# Reading a minibinder's interface with a PRC-barrel protein

The surface covered by this minibinder ran from strands bearing glutamates and a tryptophan, across loops with prolines and glycines, to short helical stretches with more charged and polar side chains. It belonged to a PRC-barrel domain-containing protein from Halobacteriales, and the binder was a helical chain of 79 residues. All structures here were computer models, and all binding outcomes were predictions drawn from them.

The target sequence, possibly one domain of the full protein: MPKSITQADEGKPVVDARDDKIGVVAEVEDDTAWIEFNPDTTNEIKSRLGFGDTSGQNTNPIPEEQIDAVGDDKIILKN

The starting binder: SLRERRKIKRAAQEVIALRNWIALSIGRRNGSEESKRRFARRHDALMERHLRAVEEGRPLEEFKAIYAEFQEAVRDAQQ

The binder's first helix supplied most of the starting interface. Its Arg10 formed salt bridges with target Glu27 and Glu29, while its Gln13, Glu14, Ala17 and Leu18 covered a patch around target Trp34, Pro61 and Pro63. Further along, binder Trp21 lay against target Glu65 and Gln66, and binder Leu24 against target Leu49 and Gly50. From the third helix, Gln71 hydrogen-bonded to target Glu65.

Each variant was built on and compared with the working design, meaning the best one so far. All mutations were in the binder.

## The first helix, from the acidic strands to the loops

R10K scored far below the starting design. Arginine had bridged target Glu27 and Glu29 while resting on Trp34, and with lysine the binder could not be placed reliably. Lysine kept the positive charge, so the site probably depended on arginine's flat guanidinium group, which can share hydrogen bonds between carboxylates and lie against an aromatic ring.

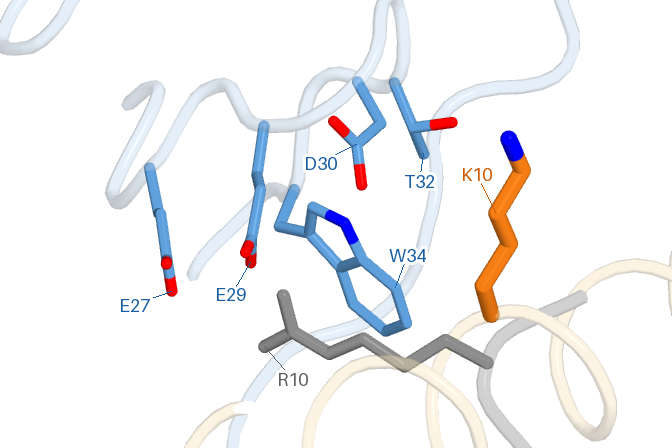
R10K near target Glu27, Glu29 and Trp34, with the old side chain in gray, the new one in orange and target residues in blue. Throughout, dashed lines are the polar contacts of just the one model drawn; a bond that most other predictions lack is treated as absent in the text.

The combination L18H/N20Y/W21F/L24Y also came in far below the start. Binder Leu18, Trp21 and Leu24 had covered target Pro63, Glu65, Gln66, Leu49 and Gly50, while binder Asn20 only grazed the glycine-containing loop. Reshaping this whole stretch left no dependable model of the complex, and no single mutation could be blamed.

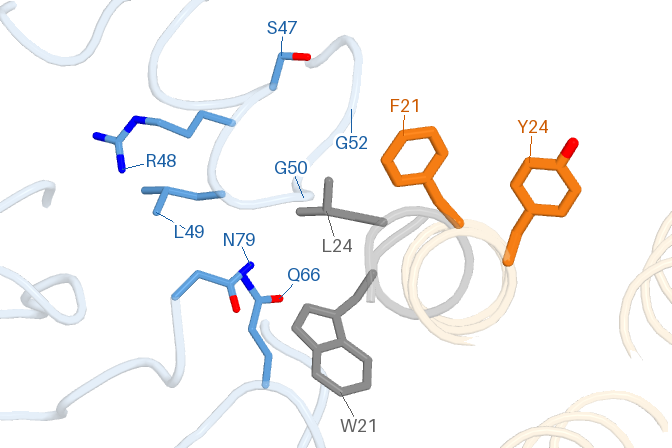
W21F and L24Y, laid onto the earlier design's pose, near target Leu49, Gly50 and Gln66.

With R10N, the score fell far below that of the starting design, and the binder's position became uncertain. Asparagine is neutral and probably too short to reach target Glu27 and Glu29. Together with the lysine result, this suggested that arginine's particular combination of reach, shape and charge mattered.

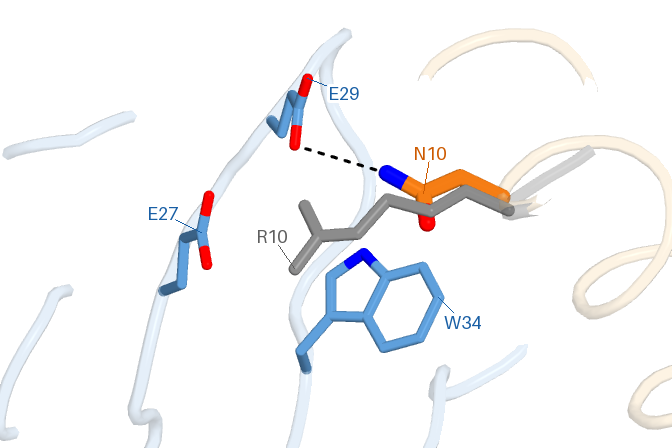
R10N beside target Glu27, Glu29 and Trp34.

Next, E14N/N20L/W21Q/R28E scored far below the start. It replaced Glu14, which had rested on target Thr32, Trp34 and Pro61, and removed the large ring at binder position 21. Binder Asn20 and Arg28 had made only glancing contact. No convincing arrangement emerged; lost packing was a plausible cause, though the mutations could not be separated.

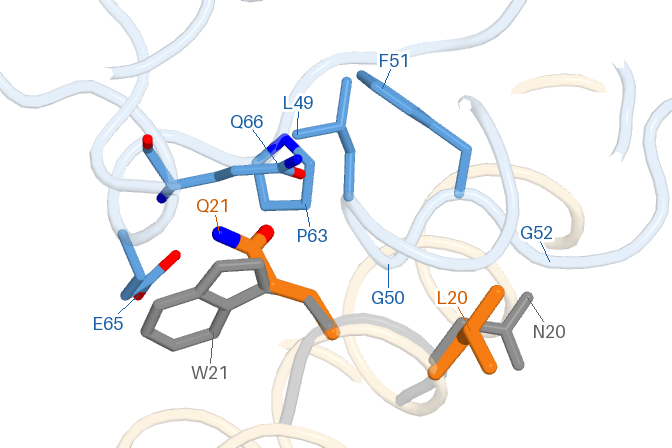
W21Q and N20L, overlaid on the earlier design's pose, with target Gly50, Phe51, Glu65 and Gln66.

A17L landed far below the starting design. Alanine's methyl group had sat against target Pro61 and Pro63, whereas the leucine variant had no well-defined placement. Prolines are rigid, and a larger side chain facing them may have held the whole helix away from the surface.

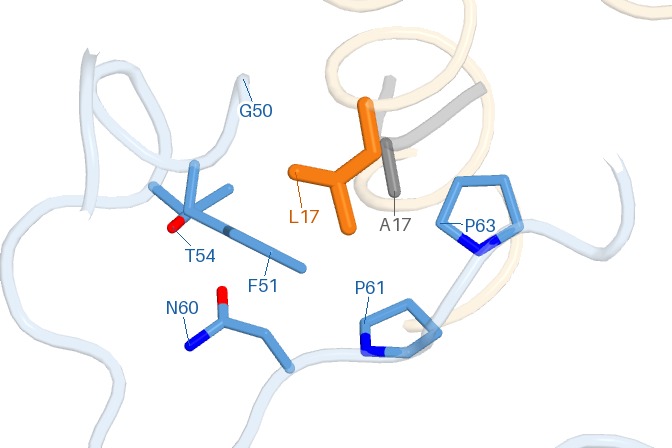
A17L next to target Phe51, Pro61 and Pro63.

At the same position, A17Y scored far below the start as well, again without a trustworthy complex. Aromatic rings often stack well on proline, but they need room to do so. Both replacements pointed to a space over the target's prolines that suited only a small residue.

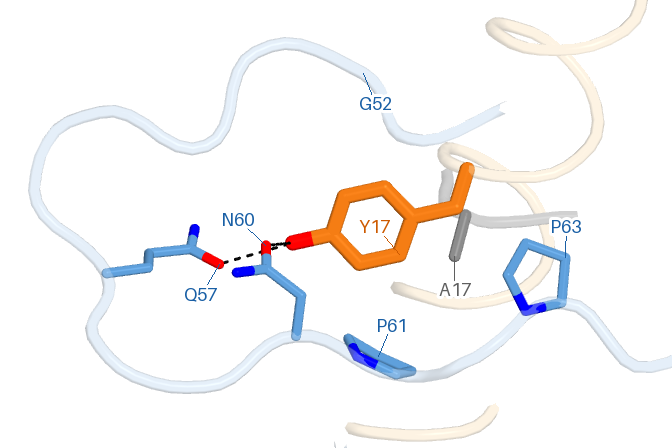
A17Y with target Gln57, Pro61 and Pro63.

W21N put the design far below the start. Tryptophan had spread its broad ring over target Glu65 and Gln66, and with asparagine the docking was unresolved. Even polar side chains have carbon stems that a ring can cover, and a small amide probably offered too little surface for that.

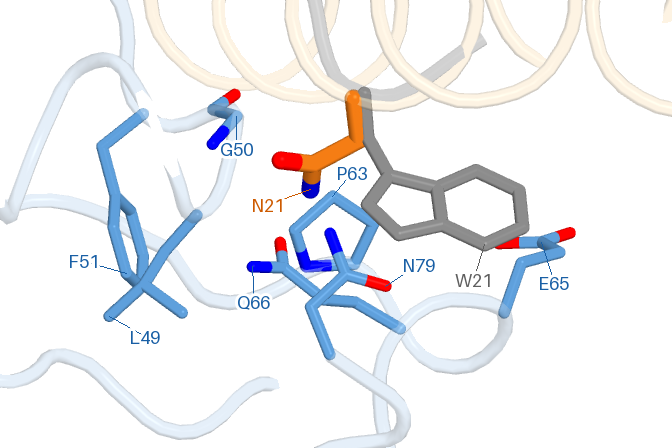
W21N, superimposed on the earlier design's pose, near target Gly50, Glu65, Gln66 and Asn79.

## Outside the contact face

R29S scored far above the starting design and became the working design. Neither arginine nor serine at this binder loop position made lasting contact with the target, but binder Trp21 gained packing against target Lys78 and Asn79. The loop change may have let the first helix settle differently, although the contacts did not show how.

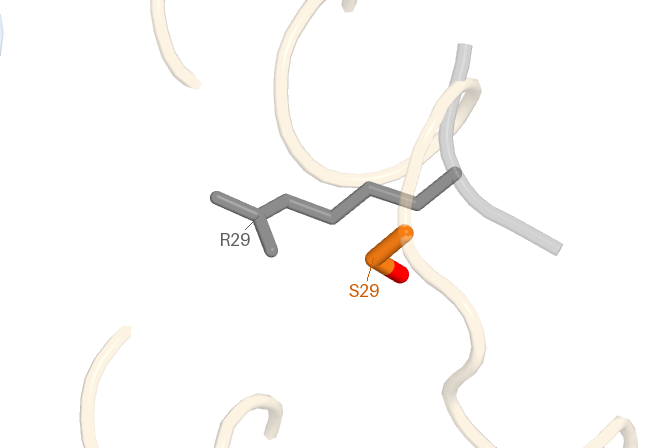
R29S, with no target residue close enough to draw.

Added to that design, V74I scored below it. This third-helix position had no stable contact with the target as either valine or isoleucine. The extra carbon might have affected the binder's own packing, but the interface offered no explanation.

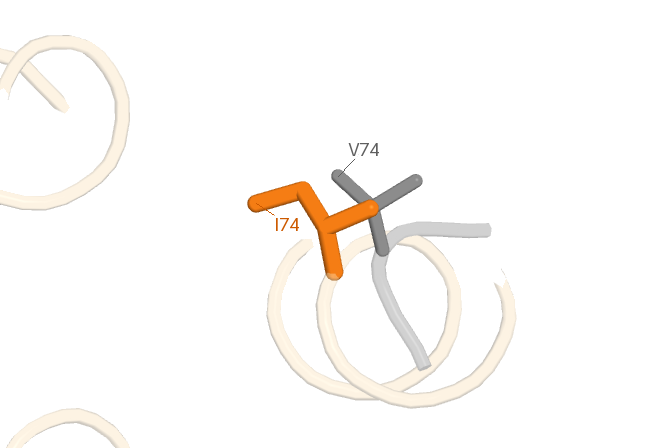
V74I, with no target residue near enough to appear.

R5M, too, fell below the working design. Neither side chain engaged the target steadily from this spot early in the first helix. Losing a positive charge could matter against an acidic partner even at a distance, but no contact confirmed that idea.

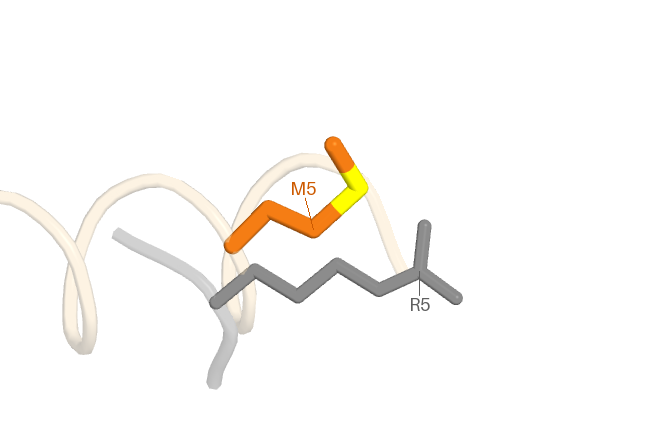
R5M, with no target residue within drawing range.

## The third helix and target Glu65

Q71H scored far below the working design. Histidine kept glutamine's hydrogen bond and packing with target Glu65. Elsewhere, binder Leu18 lost touch with that glutamate, and binder Arg28 gained a hydrogen bond to target Asn79. These modest shifts did not account for so large a drop: preserving a hydrogen bond was no guarantee of an equivalent design.

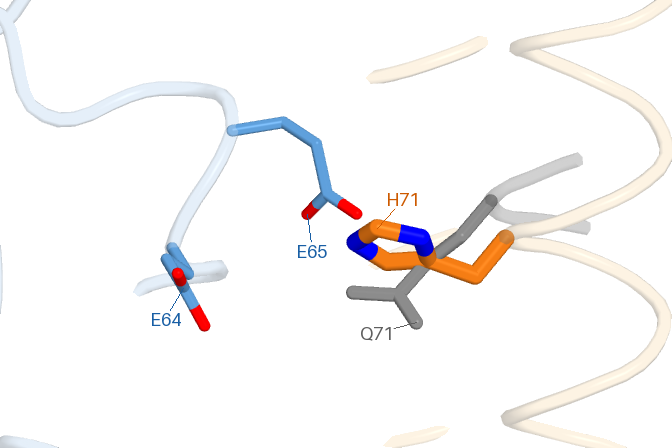
Q71H facing target Glu64 and Glu65.

The score for Q71Y was likewise far below the working design's. Where glutamine had bonded to target Glu65, tyrosine left the binder without a credible docking position. Both ring-bearing replacements had fared badly, suggesting that a slim, flexible amide fitted this edge more easily.

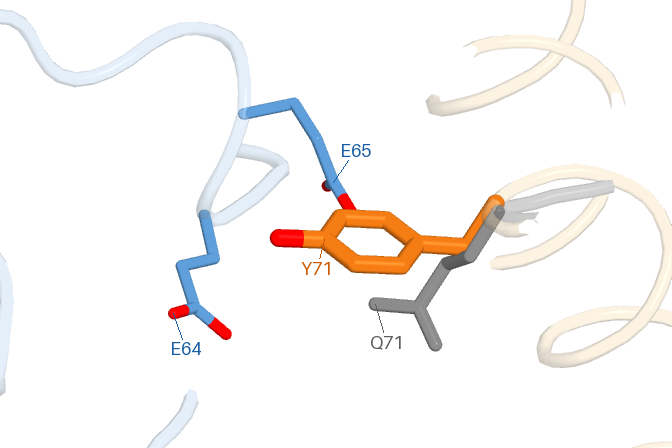
Q71Y, laid onto the earlier design's pose, beside target Glu64 and Glu65.

## Along the proline patch and its flanks

K9R/E14L/R19A/V74I scored above the working design, and all four mutations were carried forward with R29S. Only position 14 touched the target consistently. Glutamate there had hydrogen-bonded to target Thr32 and rested against Thr32, Trp34 and Pro61; leucine lay against Thr32, Pro61 and Pro63. A hydrophobic side chain plausibly suited the proline rings, and it removed a negative charge near an acidic surface.

Other contacts moved too. Binder Arg28 gained a hydrogen bond to the backbone of target Arg48, and binder Tyr67 gained one to target Glu65. Binder Ala17, Trp21 and Leu24 lost their packing against target Pro61, Asn79 and Leu49, respectively. The credit belonged to the set, since E14L was never tested alone, and the set included V74I, which by itself had lowered the score.

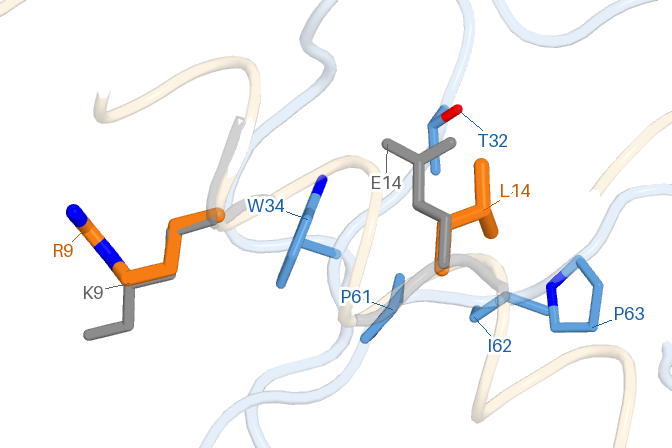
E14L and K9R, shown with target Thr32, Trp34, Pro61 and Pro63.

On this new background, W21Y dropped far below the working design. Tyrosine still covered target Glu65 and Gln66 but lacked tryptophan's contact with target Lys78. An aromatic ring alone was evidently not enough. As with asparagine earlier, the likely shortfall was the breadth of tryptophan's fused rings.

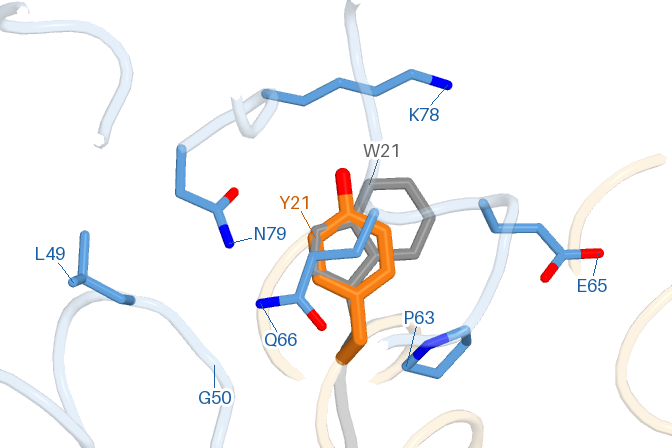
W21Y among target Glu65, Gln66, Lys78 and Asn79.

I22S scored above the working design and was kept. Position 22 had no persistent target contact before or after, but its neighbor Trp21 gained a backbone-to-backbone hydrogen bond with target Gly50. A smaller, polar side chain may have allowed the helix to sit a little differently against that loop, an indirect effect like the one suspected for R29S.

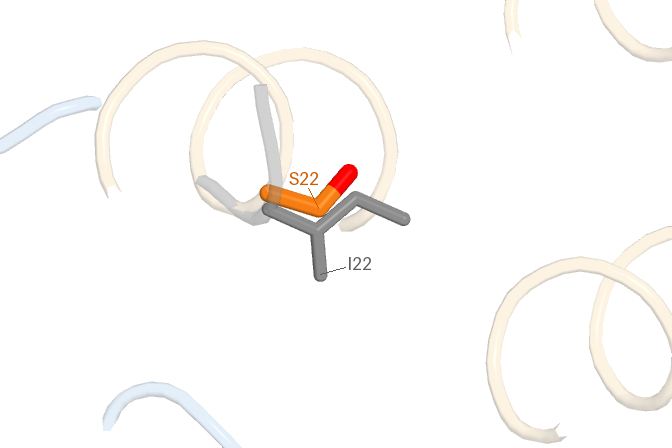
I22S, with no target residue close enough to show.

L18F came out below the updated working design. Phenylalanine touched target Pro63 and Glu65 just as leucine had, but the backbone bond between binder Trp21 and target Gly50 disappeared. The bulkier ring may have nudged the next turn of the helix out of position.

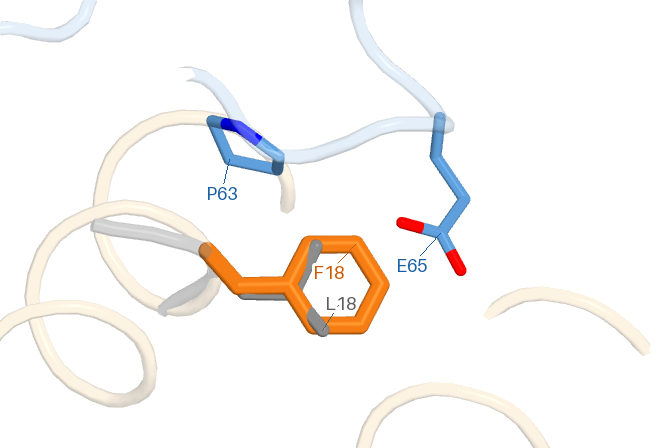
L18F against target Pro63 and Glu65.

L18I scored about level with the working design, so leucine stayed. Isoleucine retained the contact with target Pro63 and gave up the one with Glu65 at no evident cost. An aliphatic side chain of this size over the proline seemed to be the main requirement.

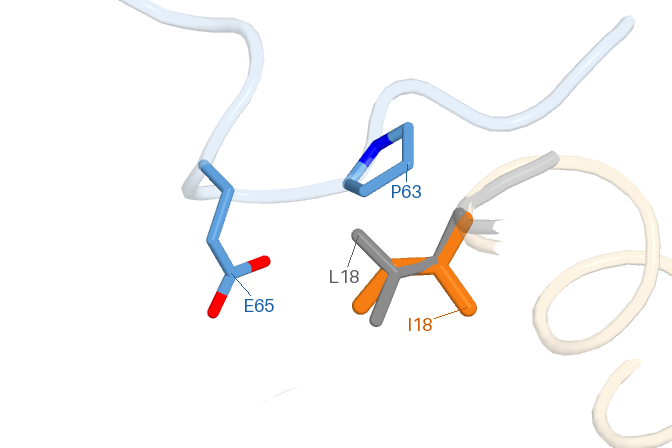
L18I alongside target Pro63 and Glu65.

R10A/N20S/R28K/Q71K scored far below the working design. Binder Ala10 still touched target Trp34, but the salt bridges to Glu27 and Glu29 were gone. Binder Lys28 lost arginine's hydrogen bond to the target Arg48 backbone, while binder Ser20, like asparagine, only skimmed the neighboring loop.

Binder Lys71 exchanged the hydrogen bond to target Glu65 for packing against it and a salt bridge with Glu64, and binder Trp21 gained packing against target Gly50. These additions did not compensate. The earlier substitutions made the loss of Arg10 a likely contributor, though this variant did not isolate it.

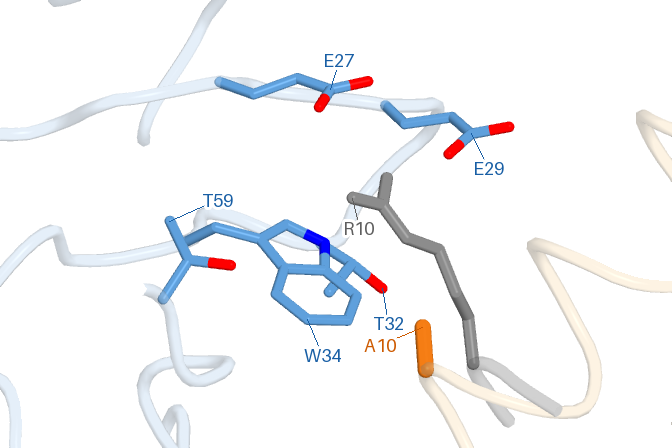
R10A near target Glu27, Glu29 and Trp34.

## The whole interface

The best design overall carried K9R/E14L/R19A/I22S/R29S/V74I and scored far above the start, with a confidently predicted interface.

Its sequence: SLRERRKIRRAAQLVIALANWSALSIGRSNGSEESKRRFARRHDALMERHLRAVEEGRPLEEFKAIYAEFQEAIRDAQQ

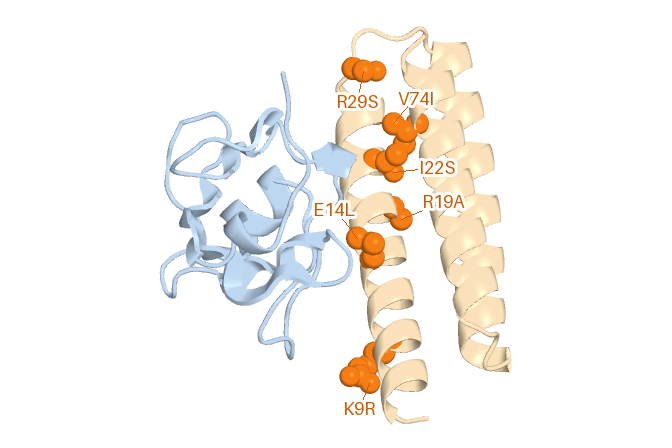
The final complex, with the target in pale blue, the binder in pale orange and side chains that differ from the start as orange spheres.

At the target's acidic strands, the predictions favored arginine at binder position 10, bridging target Glu27 and Glu29 and resting on Trp34. In the final model, binder Arg6 paired with the same glutamates, while binder Gln13 lay against target Trp34 and Pro61 and hydrogen-bonded to Gln57. Over the prolines, the preference was for closely fitting nonpolar residues: alanine at binder position 17, leucine or isoleucine at 18 and, on the evidence of a combined variant, leucine at 14.

Around target Glu65 and Gln66, the models favored tryptophan at binder position 21, which ended up also hydrogen-bonding to target Gly50 and Asn79. Glutamine was preferred at binder position 71, sharing target Glu65 with binder Tyr67, and binder Arg28 reached the backbone of target Arg48. Off the contact face, serines at binder positions 22 and 29 improved predicted binding, apparently indirectly.

The predictions argued against replacing the binder's Arg10 or Trp21, even with chemically similar residues, against adding bulk at position 17, and against putting rings at positions 18 or 71.